The starting design was a 113-residue nanobody modelled against a metallo-beta-lactamase family protein from Bacillales. Every structure and binding effect described here came from computation, not measurement.

Target sequence: MIRKNHLYQLTFLPRVFPVSCYLIEEEHELTLIDAALPYSTNAILNHEKMIGKPITRIVLTHAHDDHVGSLDSLKNILSEAKVYISEREALILKGDKTILPHESPLPIRGGVPKKVRTIPDVYLKDGDIIGSLQALSTPGHTPGSMSFIDTRDQSIIAGDAFQTRGGIAVSGR

Starting nanobody: QVQLQESGGGLVQAGGSLRLSCAASGNIDSLYFMGWYRQAPGKEREFVAAILGGGSTNYADSVKGRFTISRDNAKNTVYLQMNSLKPEDTAVYYCASGDGDYWGQGTQVTVSS

Structure prediction before any mutation:
């Protein structure tokens, strides 16, 4: 686990197929960005305990199956946590690979989840505020991909989109 | 709680092909990551190829373009198609899952020059 300012980064499969999720510390709560692999639930919950603040928000950058793997398990345990995703990615989260009008004609690459049961609570738009984070629409990797700026220090969490300036973000490979 | 069984190893001439299989059983979350590793005599175990439950793959540079990993989720089986084999590919090949927590017994691949 890597910590910088208000951000804790958890990386799974670091040498082979790196997949990251992030805990963003607020005054009394945590925001989880992405849910990593299906077997990541206990590691995420252990870091919640170590920090000593509850995860109250689960915020998804995009809906590839290696970013939402623990979503159902976490939501079952953290039943009061609110789930945030862009409206476009919510369709992909249901398993819909359809390319919409005005999108690149290239198919969505990578694994799309087939069995996620969690229904998002909040559909994000460009510019939306989630605690200390501001959402930024960054389509490309998937059509509805989002990145997040921590407004306290201008660090950027891009998921798989880009390496960024002004903050630390690690692309999964 | 995970069992992995490799098969398909053997002796092959350089330039030839082999297909390895890994039959898996156990906890479905632990089988989300499946990978192949290899260990040559006197060397450390090294990564070869990996596949995730959603189909995303990664390869070591030394095997890109020659090896293909695939999976059949209905059979819980992962395959490694090895083409254009070189003597340097000679090793015991291991199937792994669960972020490296579970390993098969290994299958020998020997590539003769």
């Amino acid at each position: 686990m890597i910590r910088k300012n208000h951000l804790y980064q958890l990386t799974f499969l670091p040498r082979v197929f790196p997949v990251s999720c992030y805990l963003i510390e607020e005054e009394h709560e945590l925001t989880l960005i992405d849910a990593a692999l299906p077997y990541s639930t206990n590691a995420i919950l252990n870091h919640e305990k170590m920090i000593g603040k509850p995860i109250t928000r689960i915020v998804l950058t995009h809906a590839h199956d290696d970013h939402v793997g623990s979503l159902d398990s976490l939501k079952n345990i953290l039943s009061e946590a609110k789930v945030y995703i862009s409206e476009r990615e919510a369709l992909i989260l249901k398993g819909d690979k359809t390319i919409l009008p005005h999108e690149s004609p290239l198919p969505i690459r990578g694994g799309v989840p087939k069995k996620v049961r969690t229904i998002p609570d909040v559909y994000l738009k460009d510019g939306d505020i989630i605690g200390s984070l501001q959402a930024l629409s960054t389509p490309g990797h998937t059509p509805g991909s989002m990145s997040f700026i921590d407004t306290r220090d201008q660090s950027i969490i891009a998921g798989d989109a880009f390496q960024t300036r002004g903050g630390i973000a690690v692309s999964g490979r | 709680q995970v069992q992995l069984q490799e098969s398909g190893g053997g002796l092959v001439q350089a330039g030839g092909s082999l297909r390895l299989s890994c039959a898996a059983s156990g906890n479905i979350d632990s089988l989300y990551f499946m990978g192949w590793y290899r260990q040559a005599p006197g060397k450390e175990r090294e990564f070869v190829a990996a596949i995730l439950g959603g189909g995303s793959t990664n390869y070591a540079d030394s095997v890109k373009g020659r090896f293909t990993i695939s999976r059949d989720n209905a059979k819980n089986t992962v395959y490694l198609q090895m083409n254009s084999l070189k003597p340097e590919d000679t090793a015991v090949y291991y199937c792994a899952s669960g972020d490296g927590d579970y390993w098969g017994q290994g299958t020998q691949v020997t590539v003769s020059s």

Numbering runs sequentially along each chain, with no antibody scheme applied. In CDR1, Asp29 rested on the target's Pro38, while Tyr32 lay against its Leu37 and Pro38 and hydrogen-bonded to its Asp65. The nanobody's Phe33 covered the target's Leu13 and Val16, and framework Phe47 also met Val16. In CDR2, Leu52, Ser56 and Asn58 gathered around the target's Phe17, and the Gly54 backbone hydrogen-bonded to the target's Asp65. From CDR3, Asp99 reached the target's Leu13 and Tyr39.

## Candidate 1: positions 52 and 58

This candidate had tyrosine in place of Leu52, which touched the target's Phe17 and Asp66, and isoleucine in place of Asn58, which met its Phe17 and hydrogen-bonded to its Val16 backbone. It was a poorer predicted binder than the start, with no reliable pose. Isoleucine's side chain cannot hydrogen-bond and tyrosine needs more room than leucine, so either could have been responsible.

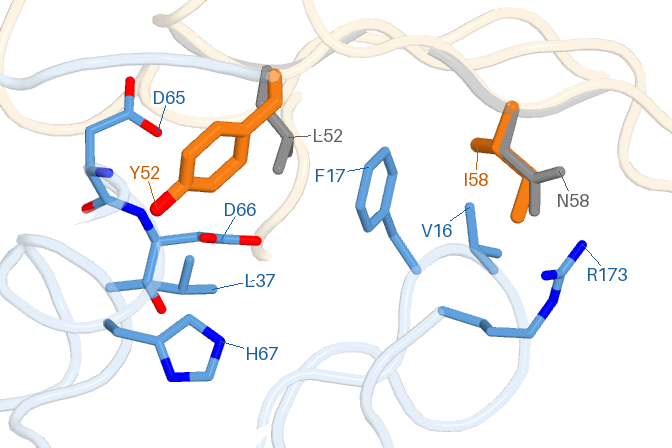
Tyrosine at 52 and isoleucine at 58 laid onto the earlier pose near the target's Val16, Phe17 and Asp66, with old side chains gray, new ones orange and target residues blue. Throughout, dashed lines are the polar contacts of just the one model drawn; the description keeps to bonds found in a majority of the models.

## Candidate 2: positions 52 and 53

Glutamine went in place of Leu52, the neighbor of the target's Phe17 and Asp66, and tyrosine in place of Gly53, which grazed its Asp65. The calculation disfavored the pair, and the binding mode became uncertain. A polar amide may suit Phe17 less than leucine does, or the loop may have lacked room for a ring.

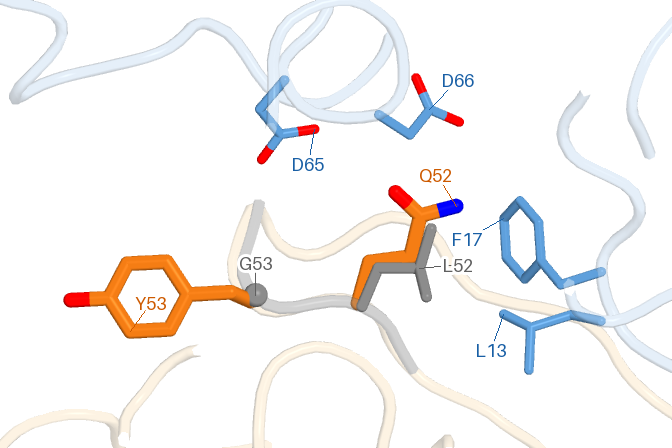
Glutamine at 52 and tyrosine at 53 overlaid on the earlier pose, with the target's Phe17, Asp65 and Asp66.

## Candidate 3: position 32

Asparagine in place of Tyr32 removed the side chain that covered the target's Leu37 and Pro38 and hydrogen-bonded to its Asp65. This was predicted to be deleterious, and no dependable placement emerged. Asparagine can hydrogen-bond, but it probably could not replace the ring's broad nonpolar face.

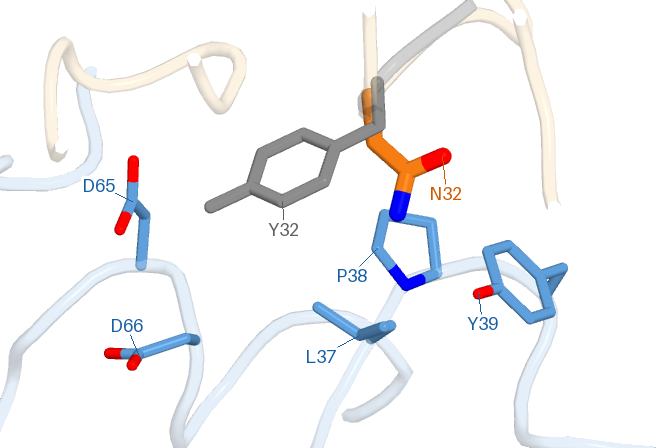
Asparagine at 32 beside the target's Leu37, Pro38 and Asp65.

## Candidate 4: positions 29 and 57

Here valine stood in place of Asp29, which rested on the target's Pro38, and tyrosine in place of Thr57, which only brushed its Phe17. The result was inferior by the score and could not be positioned with confidence. Both substitutions added nonpolar surface near nonpolar partners, and the contacts do not explain the outcome.

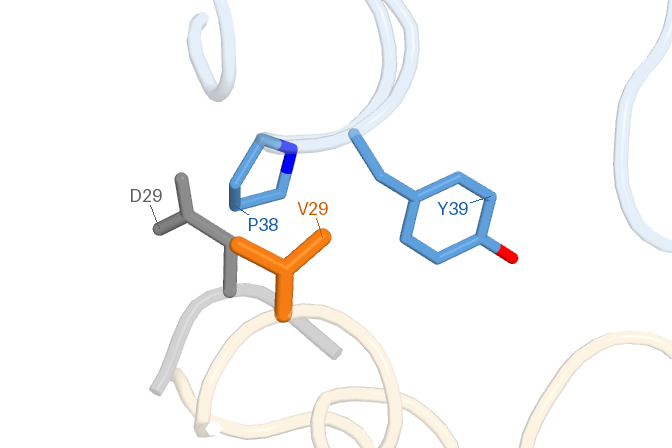
Valine at 29 near the target's Pro38 and Tyr39.

## Candidate 5: positions 30 and 32

The substitutions were glutamine in place of Ser30, which had no consistent target contact, and phenylalanine in place of Tyr32, the partner of the target's Leu37, Pro38 and Asp65. They gave a predicted gain, and this became the running best.

Gln30 now lay against the target's Tyr39. Phe32 gave up the hydrogen bond but still touched the target's Leu37, Pro38 and Asp65, and added Asp66. This suggests that the ring mattered more than its hydroxyl, although glutamine's longer reach may have supplied some or all of the gain.

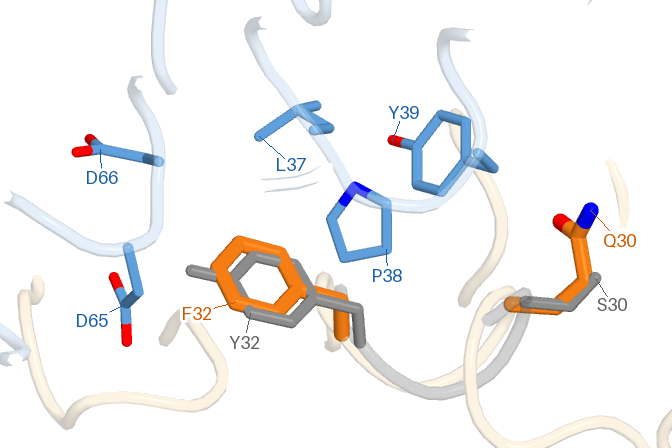
Glutamine at 30 and phenylalanine at 32 with the target's Leu37, Pro38, Tyr39, Asp65 and Asp66.

## Candidate 6: position 29

With Gln30 and Phe32 carried forward, tyrosine was put in place of Asp29, next to the target's Pro38. The predicted loss was large, and the pose was unreliable. Aromatic rings often stack well on proline, but this position may need aspartate's short, polar side chain, perhaps to shape CDR1.

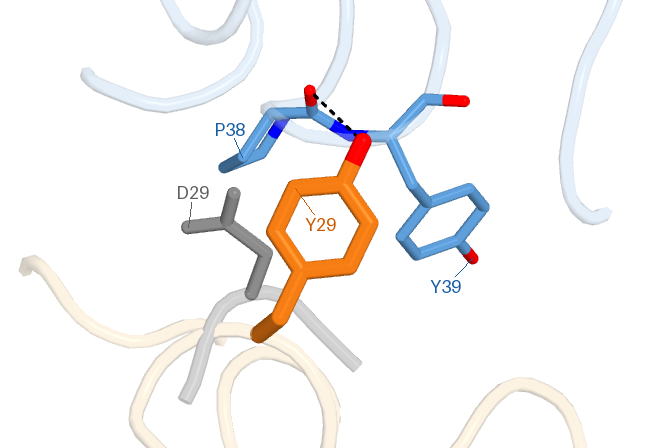
Tyrosine at 29 alongside the target's Pro38 and Tyr39.

## Candidate 7: positions 56 and 98

Tyrosine in place of Ser56, which met the target's Phe17, came with isoleucine in place of Gly98, which skimmed its Tyr39. The candidate was far inferior to the running best by the score, with no clear binding mode. Both substitutions enlarged small residues at the interface, so crowding at either site was plausible.

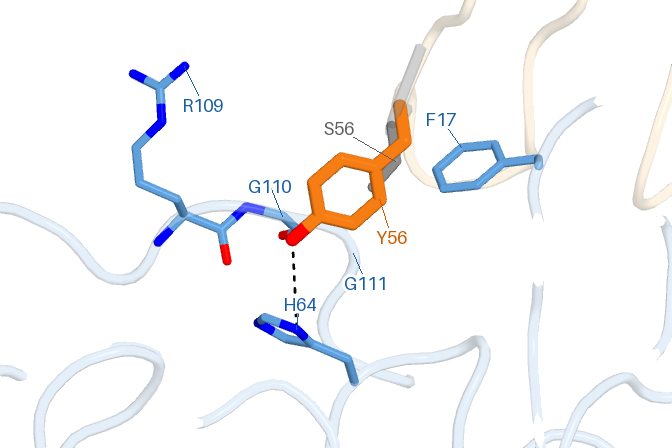
Tyrosine at 56 with the target's Phe17, His64, Arg109, Gly110 and Gly111.

## Candidate 8: positions 57 and 99

This one carried tyrosine in place of Thr57, at the fringe of the target's Phe17, and phenylalanine in place of Asp99, which touched its Leu13 and Tyr39. The calculation strongly disfavored it and left its placement uncertain. Position 99 may prefer a polar group despite its hydrophobic neighbors, but Tyr57 had also appeared in candidate 4 and could have contributed.

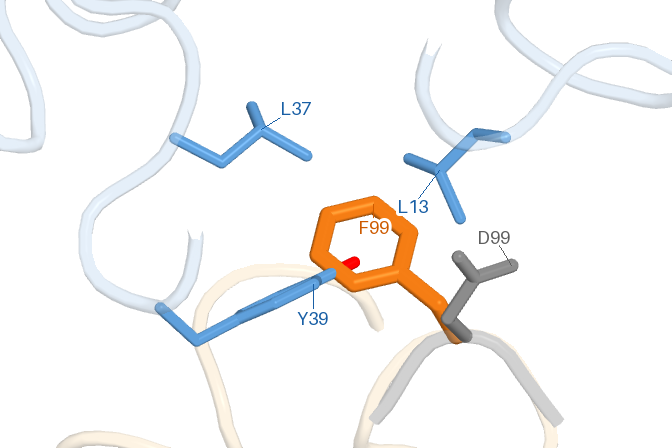
Phenylalanine at 99 laid onto the earlier pose, near the target's Leu13, Leu37 and Tyr39.

## Candidate 9: positions 29 and 98

Arginine went in place of Asp29, beside the target's Pro38, and isoleucine in place of Gly98, at the edge of its Tyr39. This was a much poorer predicted binder, lacking a trustworthy pose. Reversing the charge at 29 or restricting the flexible glycine backbone at 98 could each have disturbed a loop.

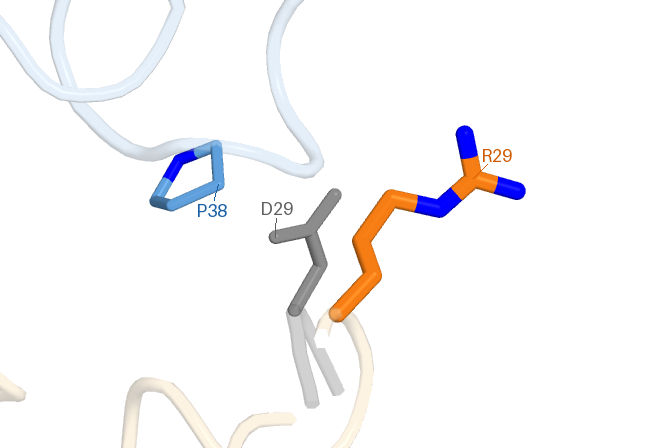
Arginine at 29 next to the target's Pro38.

## Candidate 10: position 99

Glutamate in place of Asp99 lengthened the side chain that touched the target's Leu13 and Tyr39. It was predicted to be beneficial and became the running best.

Glu99 kept those contacts, reached the target's Phe12, and hydrogen-bonded to its Tyr39 and Leu13 backbone. The nanobody's Gly98 also gained a backbone hydrogen bond to Tyr39. Since the charge was unchanged, the likely reason was reach: an extra methylene let the carboxylate meet donors that aspartate fell short of.

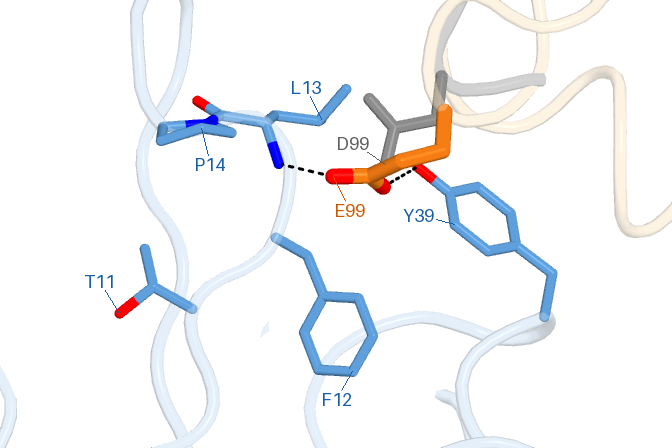
Glutamate at 99 among the target's Phe12, Leu13 and Tyr39.

## Candidate 11: positions 32 and 99

Tyrosine returned in place of Phe32, which touched the target's Leu37, Pro38, Asp65 and Asp66, and aspartate in place of Glu99, which engaged its Phe12, Leu13 and Tyr39. Together they produced a predicted loss.

Tyr32 dropped the Asp66 contact without regaining its bond to Asp65. Asp99 lost the target's Phe12, and the hydrogen bonds from positions 98 and 99 disappeared. That fit the argument about reach, though tyrosine's share could not be separated.

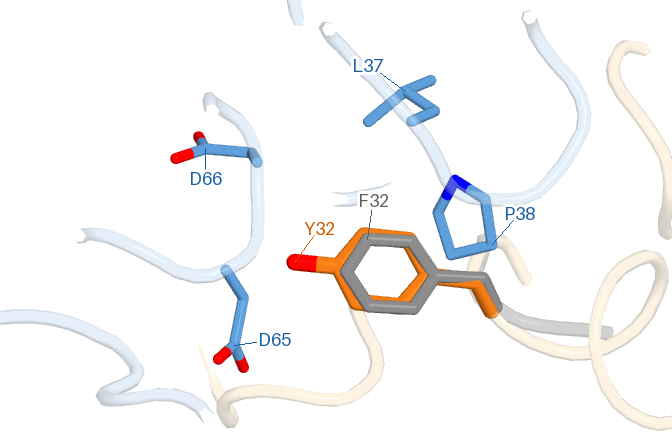
Tyrosine at 32 with the target's Leu37, Pro38, Asp65 and Asp66.

## Candidate 12: positions 32 and 58

Leucine was tried in place of Phe32, over the target's Leu37 and Pro38, with aspartate in place of Asn58, which hydrogen-bonded to its Val16 backbone. The pair was predicted to be strongly deleterious, and no firm pose resulted. Leucine lacks a flat ring, and a charged aspartate cannot donate a hydrogen bond to a backbone carbonyl. Either might have mattered.

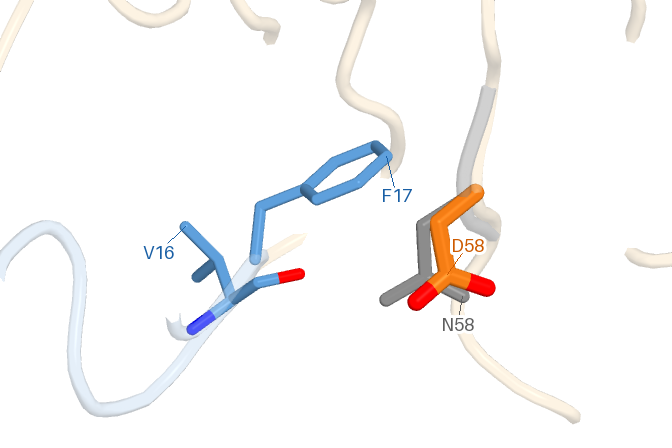
Aspartate at 58 overlaid on the earlier pose, beside the target's Val16 and Phe17.

## Candidate 13: position 29

Tryptophan in place of Asp29 changed the residue resting on the target's Pro38. By the score it was far inferior, and its binding mode was unresolved. As with tyrosine, a large ring seemed a poor fit here, although the modest Pro38 contact did not explain such sensitivity.

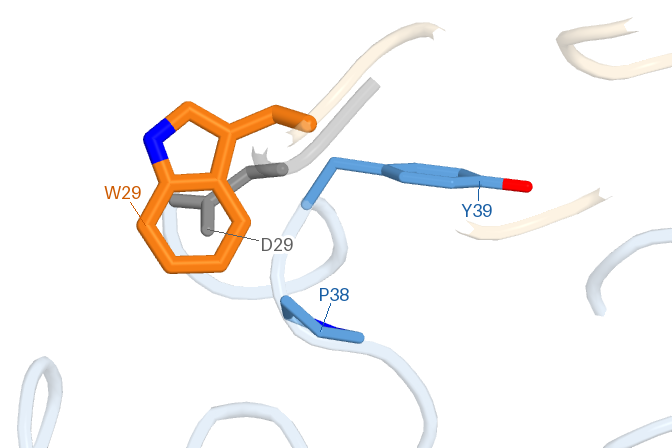
Tryptophan at 29 near the target's Pro38 and Tyr39.

## Candidate 14: position 32

Methionine went in place of Phe32, whose ring spanned the target's Leu37, Pro38, Asp65 and Asp66. A large predicted loss followed, with no dependable placement. Methionine is hydrophobic and similar in size, so this single substitution suggested that the ring's rigid, flat shape mattered too.

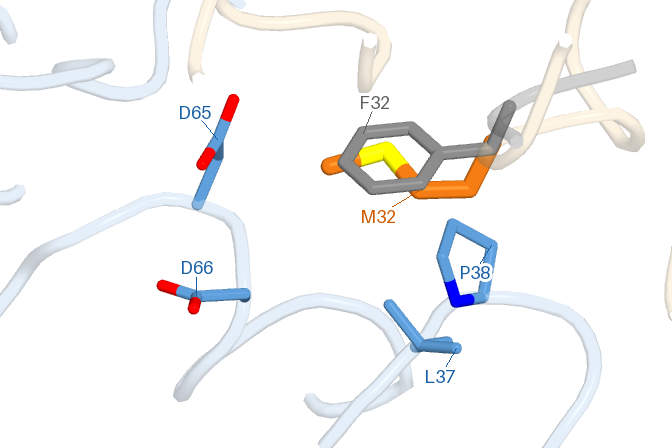
Methionine at 32 among the target's Leu37, Pro38, Asp65 and Asp66.

## Candidate 15: positions 52 and 53

This candidate had valine in place of Leu52, against the target's Phe17 and Asp66, and alanine in place of Gly53, in light contact with its Asp65. It was heavily disfavored by the calculation and could not be placed reliably. Valine may have been too short for Phe17, or the turn may have needed glycine's backbone freedom.

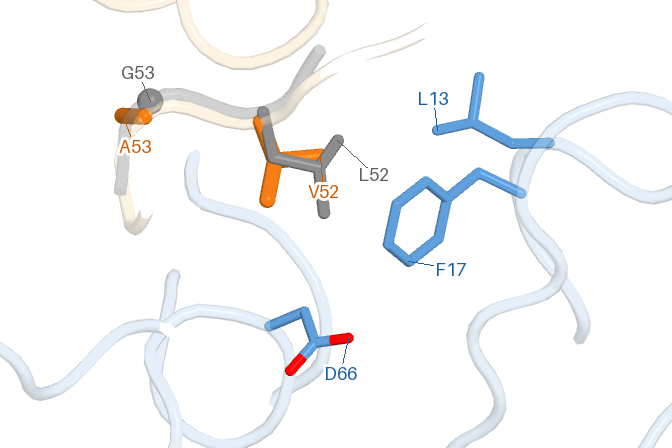
Valine at 52 and alanine at 53 with the target's Leu13, Phe17 and Asp66.

## Candidate 16: positions 32 and 98

Histidine in place of Phe32, over the target's Leu37 and Pro38, accompanied methionine in place of Gly98, whose backbone bonded to its Tyr39. The outcome was a far poorer predicted binder with an uncertain pose. Histidine's ring is smaller and more polar, while a side chain at 98 could have displaced the backbone from Tyr39.

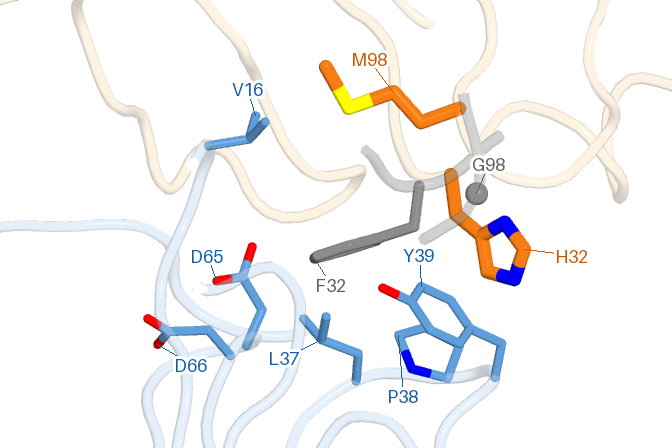
Histidine at 32 and methionine at 98 near the target's Leu37, Pro38 and Tyr39.

## Candidate 17: positions 32 and 57

Arginine stood in place of Phe32, which touched the target's Leu37, Pro38, Asp65 and Asp66, and tryptophan in place of Thr57, just within reach of its Phe17. The predicted loss was large, and no convincing pose emerged. Any attraction to the aspartates apparently did not offset the missing ring, the added bulk at 57, or both.

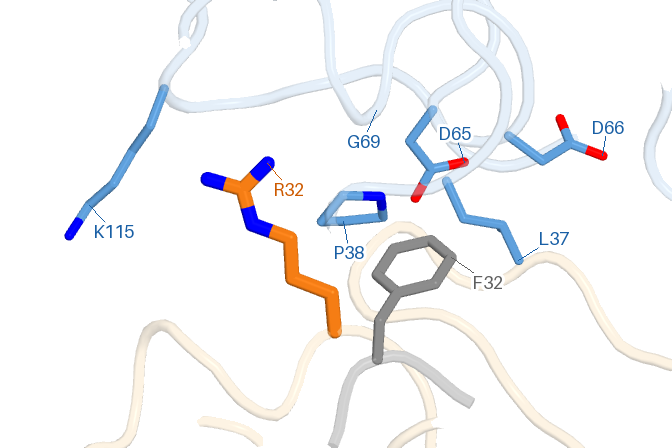
Arginine at 32 with the target's Leu37, Pro38, Asp65 and Asp66.

## Candidate 18: positions 51 and 58

Leucine went in place of Ile51, which had no persistent target contact, and arginine in place of Asn58, which met the target's Phe17 and bonded to its Val16 backbone. This was superior by the score and became the running best.

Arg58 hydrogen-bonded to the backbone of the target's Arg15 and Val16 and lay along Val16 and Phe17. Leu51 only grazed Phe17, but the nanobody's Phe33 and Ala50 now pressed against it too. Arginine's long stem and hydrogen-bond donors plausibly suited this hydrophobic loop with accessible backbone, though neither substitution was tested alone.

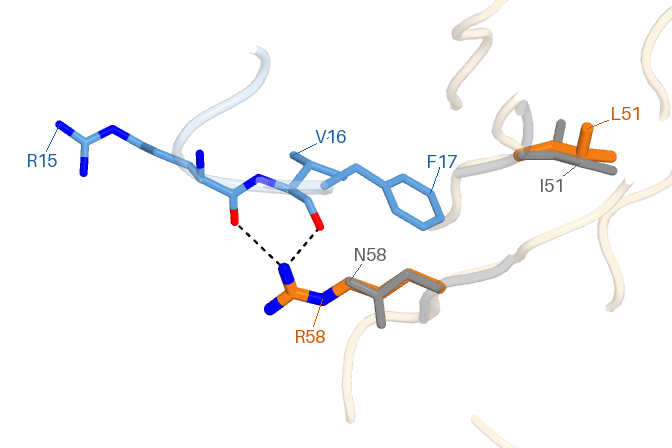
Leucine at 51 and arginine at 58 with the target's Arg15, Val16 and Phe17.

## The best design and what the target wants

Candidate 18 was the best overall, carrying Gln30, Phe32, Leu51, Arg58 and Glu99. It was a far better predicted binder than the start, with a confidently modelled interface.

Final nanobody: QVQLQESGGGLVQAGGSLRLSCAASGNIDQLFFMGWYRQAPGKEREFVAALLGGGSTRYADSVKGRFTISRDNAKNTVYLQMNSLKPEDTAVYYCASGEGDYWGQGTQVTVSS

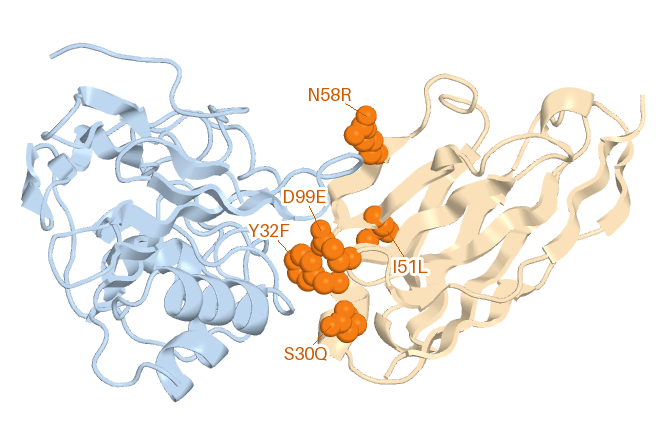
The whole final complex, with the target pale blue, the nanobody pale orange and side chains that differ from the start as orange spheres.

The predictions favored a phenyl ring at nanobody position 32, over the target's Leu37 and Pro38, with no need for a hydroxyl. They favored glutamate at 99, long enough to hydrogen-bond to the target's Tyr39 and Leu13 backbone, with Gly98 and Gln30 also meeting Tyr39. Around the target's Val16 and Phe17, the preferred arrangement combined nonpolar contacts from Phe33, Phe47, Ala50 and Leu52 with a long hydrogen-bond donor, arginine, at 58. Gly54 anchored the CDR2 backbone to the target's Asp65.

The clearest things to avoid were large aromatics in place of Asp29 and asparagine or methionine at 32. Replacing Leu52, Gly53 or Gly98, or putting rings at 56, 57 or 99, was also disfavored, though only in paired substitutions. Overall, the calculation favored keeping the ring at 32 and the loop glycines, while extending polar side chains toward the target's backbone and Tyr39.